# Side-chain replacements in a nanobody against an archaeal ASCH domain

The surface covered by the binder was a patchwork of helix, strand and loop, where a phenylalanine and a stretch of accessible backbone lay among acidic and basic side chains. It belonged to an ASCH domain-containing protein from a Candidatus Bathyarchaeota archaeon, and the binder was a nanobody (VHH). All structures and binding effects described here, however plausible, were computed rather than measured.

Target sequence: MPLFMVKKEAFDSCRFGKRDVDLRAVKPQWKNSKVGDIATIQCGRNLLRKRITKVHRGSLARIFKDVNYKRIFPEASTVFEAVRATRELYPDADEFMAFELEDII

Starting nanobody: QVQLVETGGGLVQAGGSLRLSCAASGNTFSIASFGWYRQAPGKQRELVAAISRLGSTLYADSVQGRFTISRDNAKNAVYLQMNSLTPEDTAVYFCNAYVRGRGSYGGGEDYWGQGTQVTVSS

A model of the two together, with the target as the first chain:
Amino acid sequence: MPLFMVKKEAFDSCRFGKRDVDLRAVKPQWKNSKVGDIATIQCGRNLLRKRITKVHRGSLARIFKDVNYKRIFPEASTVFEAVRATRELYPDADEFMAFELEDII
Amino acid sequence: QVQLVETGGGLVQAGGSLRLSCAASGNTFSIASFGWYRQAPGKQRELVAAISRLGSTLYADSVQGRFTISRDNAKNAVYLQMNSLTPEDTAVYFCNAYVRGRGSYGGGEDYWGQGTQVTVSS
Repeated sequence: MPLFMVKKEAFDSCRFGKRDVDLRAVKPQWKNSKVGDIATIQCGRNLLRKRITKVHRGSLARIFKDVNYKRIFPEASTVFEAVRATRELYPDADEFMAFELEDII
Repeated sequence: QVQLVETGGGLVQAGGSLRLSCAASGNTFSIASFGWYRQAPGKQRELVAAISRLGSTLYADSVQGRFTISRDNAKNAVYLQMNSLTPEDTAVYFCNAYVRGRGSYGGGEDYWGQGTQVTVSS
């Protein structure tokens, strides 16, 4: 069950549905996560649980071709801003995973 | 598509209360999240309160404990109860709805009402 630690703005965006895709550089803690898994989004002591409904893996360019960048970075005005934000978080990564998330009813 | 109409604004003295209503039309109310935003002259629009599809709420620090957002899925309405009003609460208040689109590339859409003026006199 993957754990996605995020800052408050991203956590609130997830809670209210604007951020419903989580983008990560490929790392051992996420690389085996699959459709149907329950992901935990965490900010400090606050938790949200979401179901993974789709997994994308590839270069950043491939992911943003297939997934709307605003679902990952709702505050970005262009895909170039989303790319910049991703490169600031992961300056050396070449391969990424994007996890589509839905509310658990 | 969602149409939003705000009502309940007006002039009130400091310390008073108002209740804003947002009527939503369309068939996506139950899957939307909602927010109230406000904009004072010369300032940027700011989030005041939000309520998720499942009823979880969030408030700006400046209104915490004084304002309450709620939703009534049967009436397709969202409310903002505003208590202990101060002149700093004077603004145009906007109802917002967010509805997620279909597919991986389908983004969400924000819908906005026209706004309702709230004026708090000292």

Residues are numbered sequentially along each chain, without an antibody numbering scheme. In the starting model, the nanobody's CDR1 and CDR2 loops gathered around target Phe16, while CDR3 reached from target Gly17, Lys18 and Asp20 across to Asn68, Arg71 and Glu100. Each mutant was made from the running best, initially the starting nanobody, and compared with it.

## p.Gly106Ser

The calculation favored p.Gly106Ser, in CDR3, and this mutant became the running best. Glycine and serine alike only grazed target Asn68 and Arg71, so the contacts did not explain the gain. Serine allows fewer backbone conformations than glycine and may have steadied the loop.

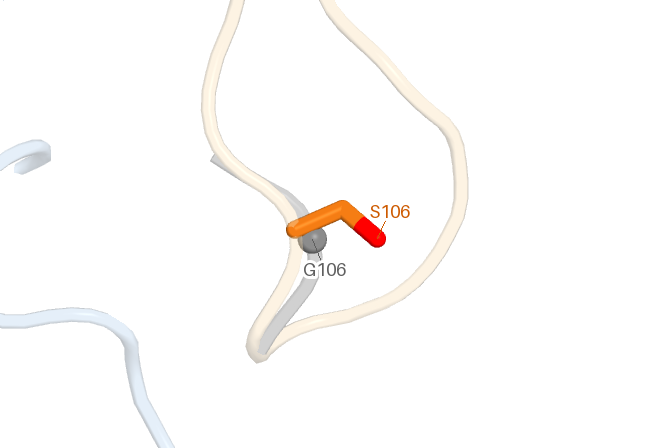
The p.Gly106Ser replacement, with the old residue in gray and the new in orange; target residues, blue in these close-ups, are too distant to be drawn here. The close-ups each come from a single predicted structure, whose polar contacts are dashed; the discussion ignores those that don't recur across predictions.

## p.Tyr98Leu

The CDR3 replacement p.Tyr98Leu was strongly disfavored by the calculation and was discarded. Tyr98 had lain against target Gly17 and Lys18, whereas the mutant could not be placed reliably on the target. Glycine leaves the backbone open to a flat ring, and the branched leucine was probably a poor substitute for that broad face.

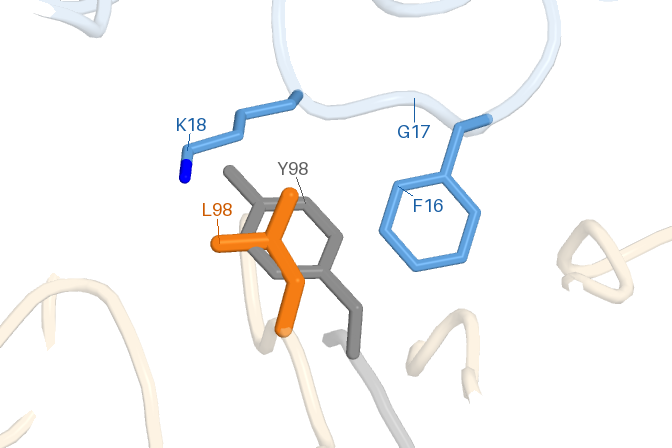
The p.Tyr98Leu replacement beside target Phe16, Gly17 and Lys18.

## p.Leu58Lys

In CDR2, p.Leu58Lys was favored and was carried forward. Leu58 had rested against target Asp12 and Phe16. Lysine kept only the Phe16 contact, while nearby binder Ser56 gained a hydrogen bond to target Arg15. Lysine's methylene chain can cover an aromatic ring while its charged tip stays in water, which may have suited this partly polar spot. No salt bridge to Asp12 appeared.

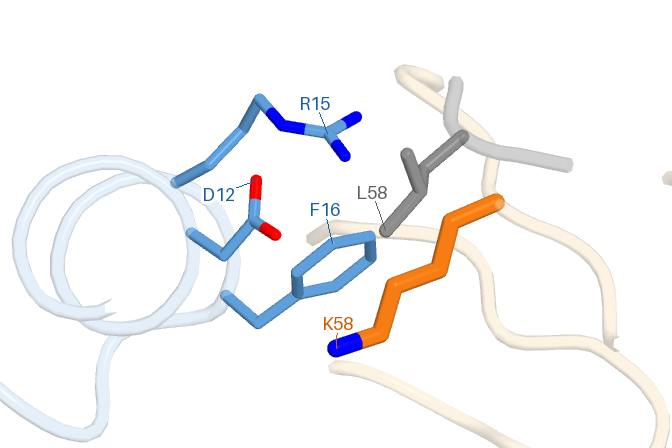
The p.Leu58Lys replacement with target Asp12, Arg15 and Phe16.

## p.Lys58Thr/p.Arg100Tyr

Combining p.Lys58Thr in CDR2 with p.Arg100Tyr in CDR3 gave a mutant that the calculation heavily disfavored, and neither was kept. Lys58 had covered target Phe16, and Arg100 had formed a salt bridge with target Asp20 while lying against Arg71 despite their like charges. The mutant had no dependable binding pose. Threonine has less reach than lysine and tyrosine lacks arginine's charge, so either could have been responsible.

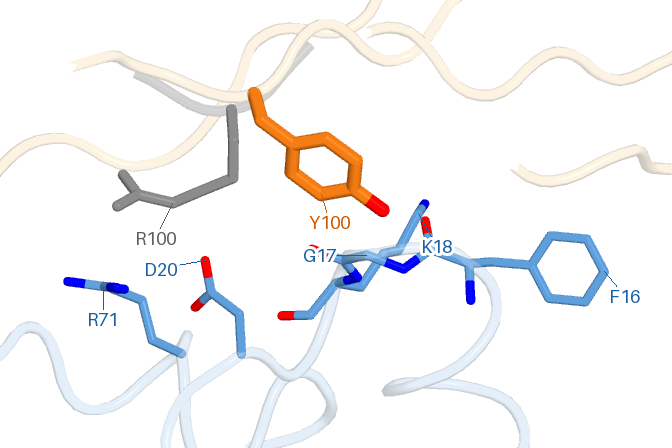
The p.Arg100Tyr replacement, laid onto the earlier design's pose, near target Lys18, Asp20 and Arg71.

## p.Ser52Gly/p.Arg53Asn

The adjacent CDR2 replacements p.Ser52Gly/p.Arg53Asn were also strongly disfavored, leaving the running best unchanged. Ser52 had touched target Phe16, and Arg53 had formed a salt bridge with target Asp103. No convincing complex emerged for the mutant. It had given up both a small packing surface and a positive charge, and their separate costs could not be distinguished.

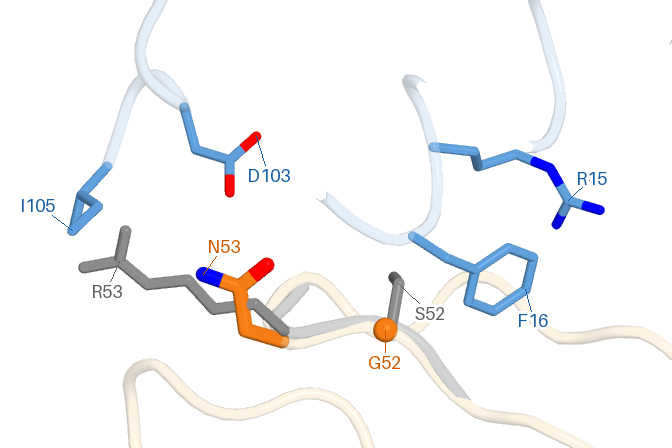
The p.Ser52Gly/p.Arg53Asn replacements, laid onto the earlier design's pose, with target Arg15, Phe16, Asp103 and Ile105.

## p.Lys58Tyr/p.Ser104His

The calculation weighed heavily against p.Lys58Tyr/p.Ser104His, and the pair was dropped. Ser104, in CDR3, had been closely engaged: it formed hydrogen bonds with target Lys54 and Glu100, and its backbone bonded to Arg71 and to the backbone of Asn68. The mutant's placement was uncertain. Histidine may have been too bulky for this polar niche, although exchanging lysine for tyrosine beside target Phe16 could also have contributed.

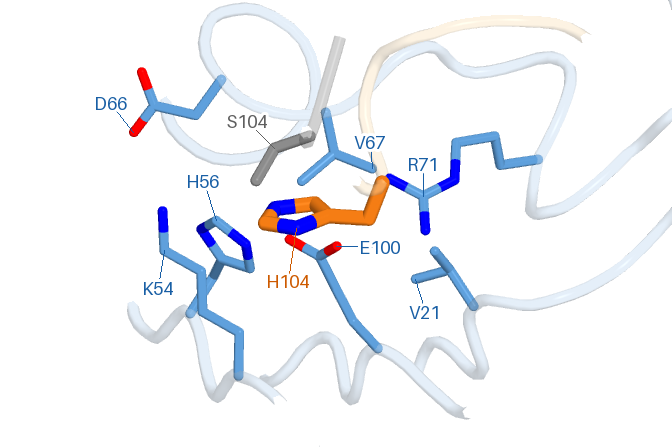
The p.Ser104His replacement, laid onto the earlier design's pose, among target residues including Lys54, Val67, Arg71 and Glu100.

## p.Tyr98Ile

With p.Tyr98Ile, the mutant was strongly disfavored and was set aside. The tyrosine had packed against target Lys18 in the running best, and without it no reliable pose was found. Isoleucine thus fared like leucine, suggesting that hydrophobicity alone could not replace the shape of an aromatic ring.

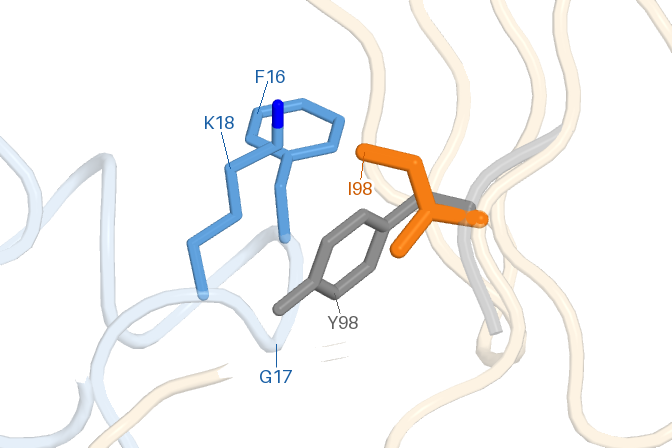
The p.Tyr98Ile replacement, laid onto the earlier design's pose, beside target Phe16, Gly17 and Lys18.

## p.Arg53Tyr

The single replacement p.Arg53Tyr was disfavored by a wide margin and was not retained. It removed the CDR2 arginine that had paired with target Asp103, and the mutant could not be positioned with confidence. Tyrosine is large but neutral and comparatively rigid. The result suggested that arginine's charge, its flexible reach or both mattered here.

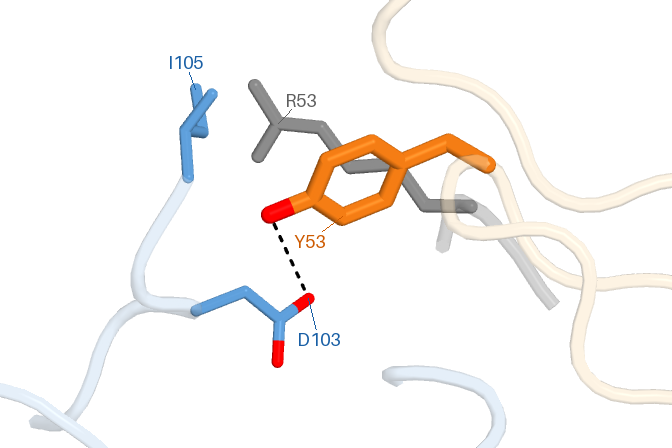
The p.Arg53Tyr replacement near target Asp103 and Ile105.

## p.Arg100Asn

The calculation strongly disfavored p.Arg100Asn, so arginine stayed. With the short, neutral asparagine in place of the residue that had paired with target Asp20 and packed against Arg71, no credible pose remained. The salt bridge and packing were apparently worth more than any relief of repulsion between the binder and target arginines.

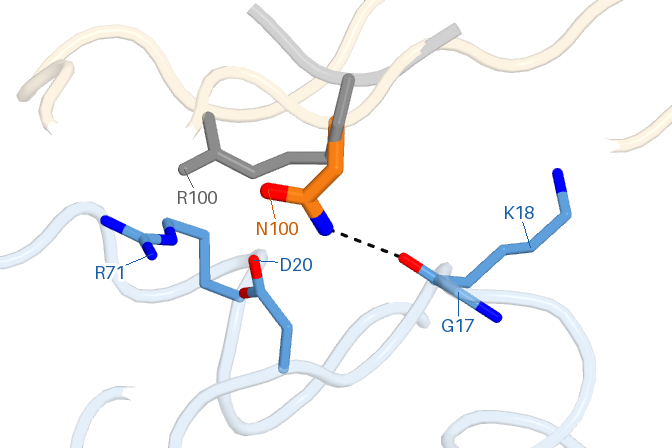
The p.Arg100Asn replacement with target Gly17, Lys18, Asp20 and Arg71.

## p.Ser104Val/p.Asp110Ser

A double replacement in CDR3, p.Ser104Val/p.Asp110Ser, was heavily disfavored and went no further. Asp110 had only brushed target Lys18 in the running best, whereas Ser104 had bonded to Lys54, Asn68, Arg71 and Glu100. The mutant lacked a well-defined pose. Valine's branched side chain cannot form hydrogen bonds, making it the likelier cause, but the lost aspartate charge could not be excluded.

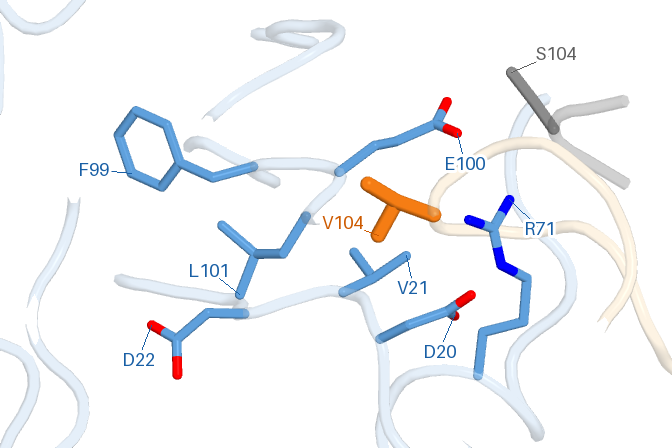
The p.Ser104Val replacement, laid onto the earlier design's pose, near target residues including Asp20, Val21, Arg71 and Glu100.

## p.Ile51Trp

The CDR2 mutant p.Ile51Trp was strongly disfavored by the calculation and was abandoned. Ile51 had made only marginal contact with target Phe16, so the loss of a reliable pose was hard to explain from contacts alone. This position commonly faces the nanobody's core, where a tryptophan might have distorted the base of the loop.

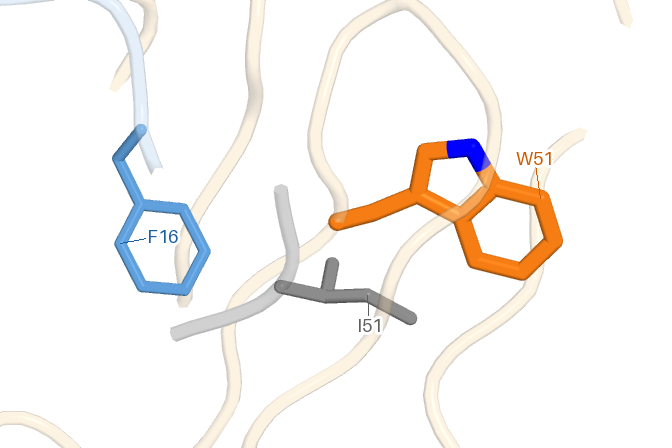
The p.Ile51Trp replacement with target Phe16.

## p.Ala32Arg

Replacement p.Ala32Arg, in CDR1, was favored and became part of the running best. Alanine had made no persistent contact with the target. Arginine formed a hydrogen bond to the backbone of target Gly17 and a salt bridge with Asp20, the partner of binder Arg100. These additions presumably outweighed the loss of a hydrogen bond between the binder's Thr57 backbone and target Arg15.

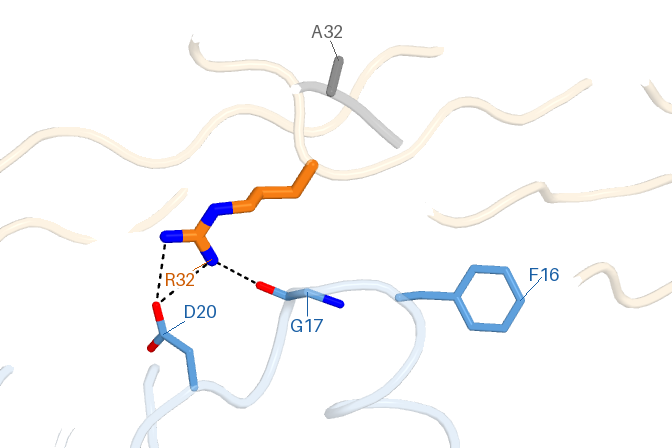
The p.Ala32Arg replacement beside target Phe16, Gly17 and Asp20.

## p.Lys58Val/p.Arg100Ser

The calculation disfavored p.Lys58Val/p.Arg100Ser, and the running best stood. Valine still packed on target Phe16, but Ser100 made no lasting contact in place of arginine's salt bridge to Asp20. Binder Arg32 gained packing against target Gly17 and Asp20, and binder Asp110 paired with Lys18, while binder Leu54 lost contact with target Asp103.

Unlike the earlier mutants lacking Arg100, this one retained a pose, perhaps because Arg32 now also engaged Asp20. The missing arginine was a plausible cause of the decline, though the valine's effect was not isolated.

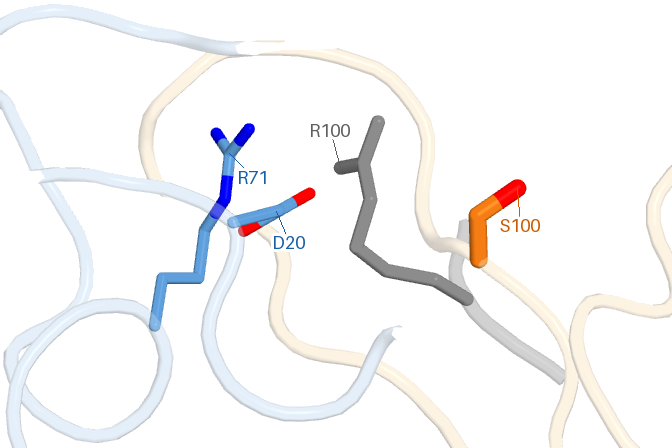
The p.Arg100Ser replacement near target Asp20 and Arg71.

## p.Ser104Asp

On its own, p.Ser104Asp was strongly disfavored and was rejected. Aspartate kept none of serine's hydrogen bonds to target Lys54, Asn68, Arg71 and Glu100, and the neighboring binder Gly103 lost its backbone bond to Arg71. Repulsion from Glu100 may have helped dislodge the loop. Since histidine, valine and aspartate had all appeared in disfavored mutants, the broader inference was that this niche needed a small, neutral hydroxyl side chain.

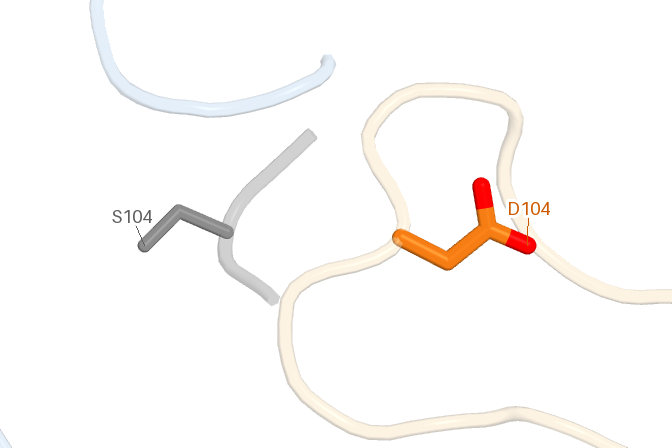
The p.Ser104Asp replacement, with the old binder laid onto the new pose and no target residue close enough to be drawn.

## p.Arg32His

The mutant p.Arg32His was disfavored, and Arg32 was retained. Histidine packed against target Gly17 but reproduced neither the hydrogen bond to its backbone nor the salt bridge with Asp20. Binder Arg100 gained a hydrogen bond to the backbone of target Lys18, and binder Asp110 formed a salt bridge with that lysine. These gains apparently did not compensate for a shorter, mostly uncharged side chain.

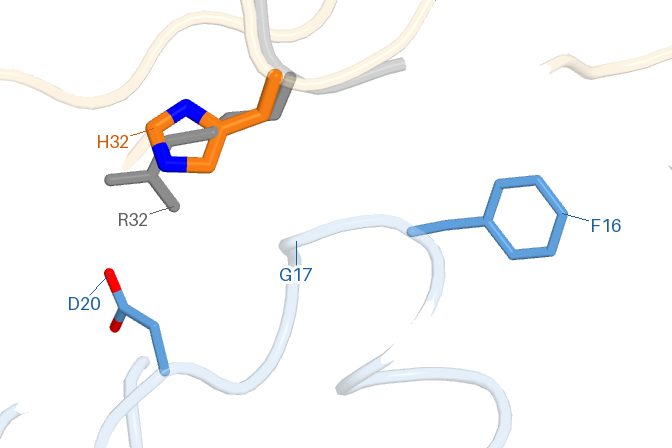
The p.Arg32His replacement with target Phe16, Gly17 and Asp20.

## p.Tyr98Phe/p.Gly103Tyr

The calculation favored the CDR3 pair p.Tyr98Phe/p.Gly103Tyr, and both entered the running best. Phe98 preserved the packing on target Gly17 and Lys18, suggesting that the ring mattered more than the hydroxyl. Tyr103 kept the backbone hydrogen bond to target Arg71 that glycine had made.

Elsewhere, binder Arg53 gained packing on target Ile105, binder Ser104 on Val67, and binder Asp110 formed a salt bridge with Lys18. Binder Arg32 lost its hydrogen bond to Gly17, and binder Tyr105 its packing on Val67 and Asn68. Amid these shifts, neither replacement could be credited alone.

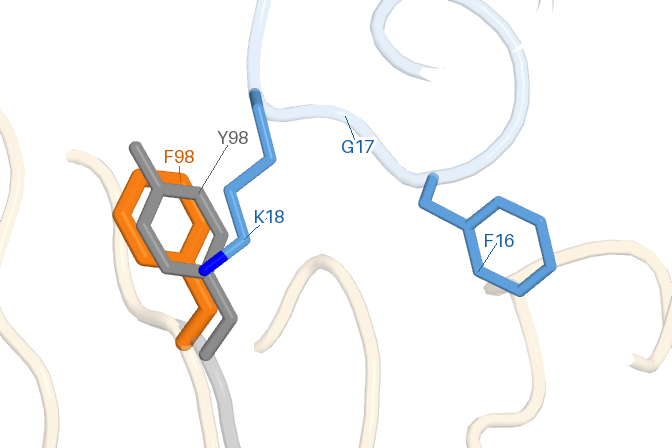
The p.Tyr98Phe replacement beside target Phe16, Gly17 and Lys18.

## The final design

The best design overall carried p.Ala32Arg/p.Leu58Lys/p.Tyr98Phe/p.Gly103Tyr/p.Gly106Ser. The calculation favored it greatly over the starting nanobody, although its predicted interface was only moderately confident.

Final nanobody: QVQLVETGGGLVQAGGSLRLSCAASGNTFSIRSFGWYRQAPGKQRELVAAISRLGSTKYADSVQGRFTISRDNAKNAVYLQMNSLTPEDTAVYFCNAFVRGRYSYSGGEDYWGQGTQVTVSS

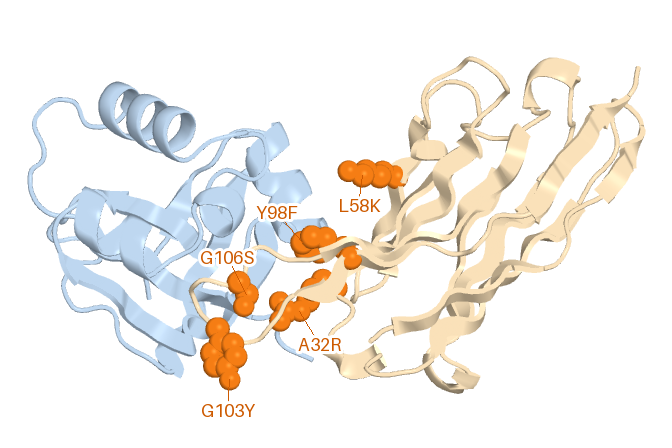
The final complex, with the target in pale blue, the binder in pale orange and the side chains that differ from the start as orange spheres.

## What the target wants from a binder

Around target Phe16, the predictions favored close packing by small binder residues, Ser33, Ala50 and Ser52, with Ser33 also bonding to its backbone and lysine preferred to leucine at binder position 58. Over target Gly17 and Lys18, they favored an aromatic ring at binder position 98, with Asp110 available to pair with the lysine.

They also favored long, positive side chains near the target's acidic residues: Arg100 at target Asp20, and Arg53 near target Asp103 and Ile105. Arginine was preferred to alanine or histidine at binder position 32, although it was not among the steady contacts of the final model. In CDR3, the backbone of binder residues 103 to 105 held target Asn68 and Arg71, and serine was preferred at 104, where it bonded to target Glu100. Serine was also favored over glycine at 106, for reasons the contacts did not reveal.

The predictions argued against branched aliphatic residues at binder position 98, neutral substitutes for the arginines at 32, 53 and 100, and tryptophan at 51. At 104, they disfavored a negative charge and, less conclusively, added bulk.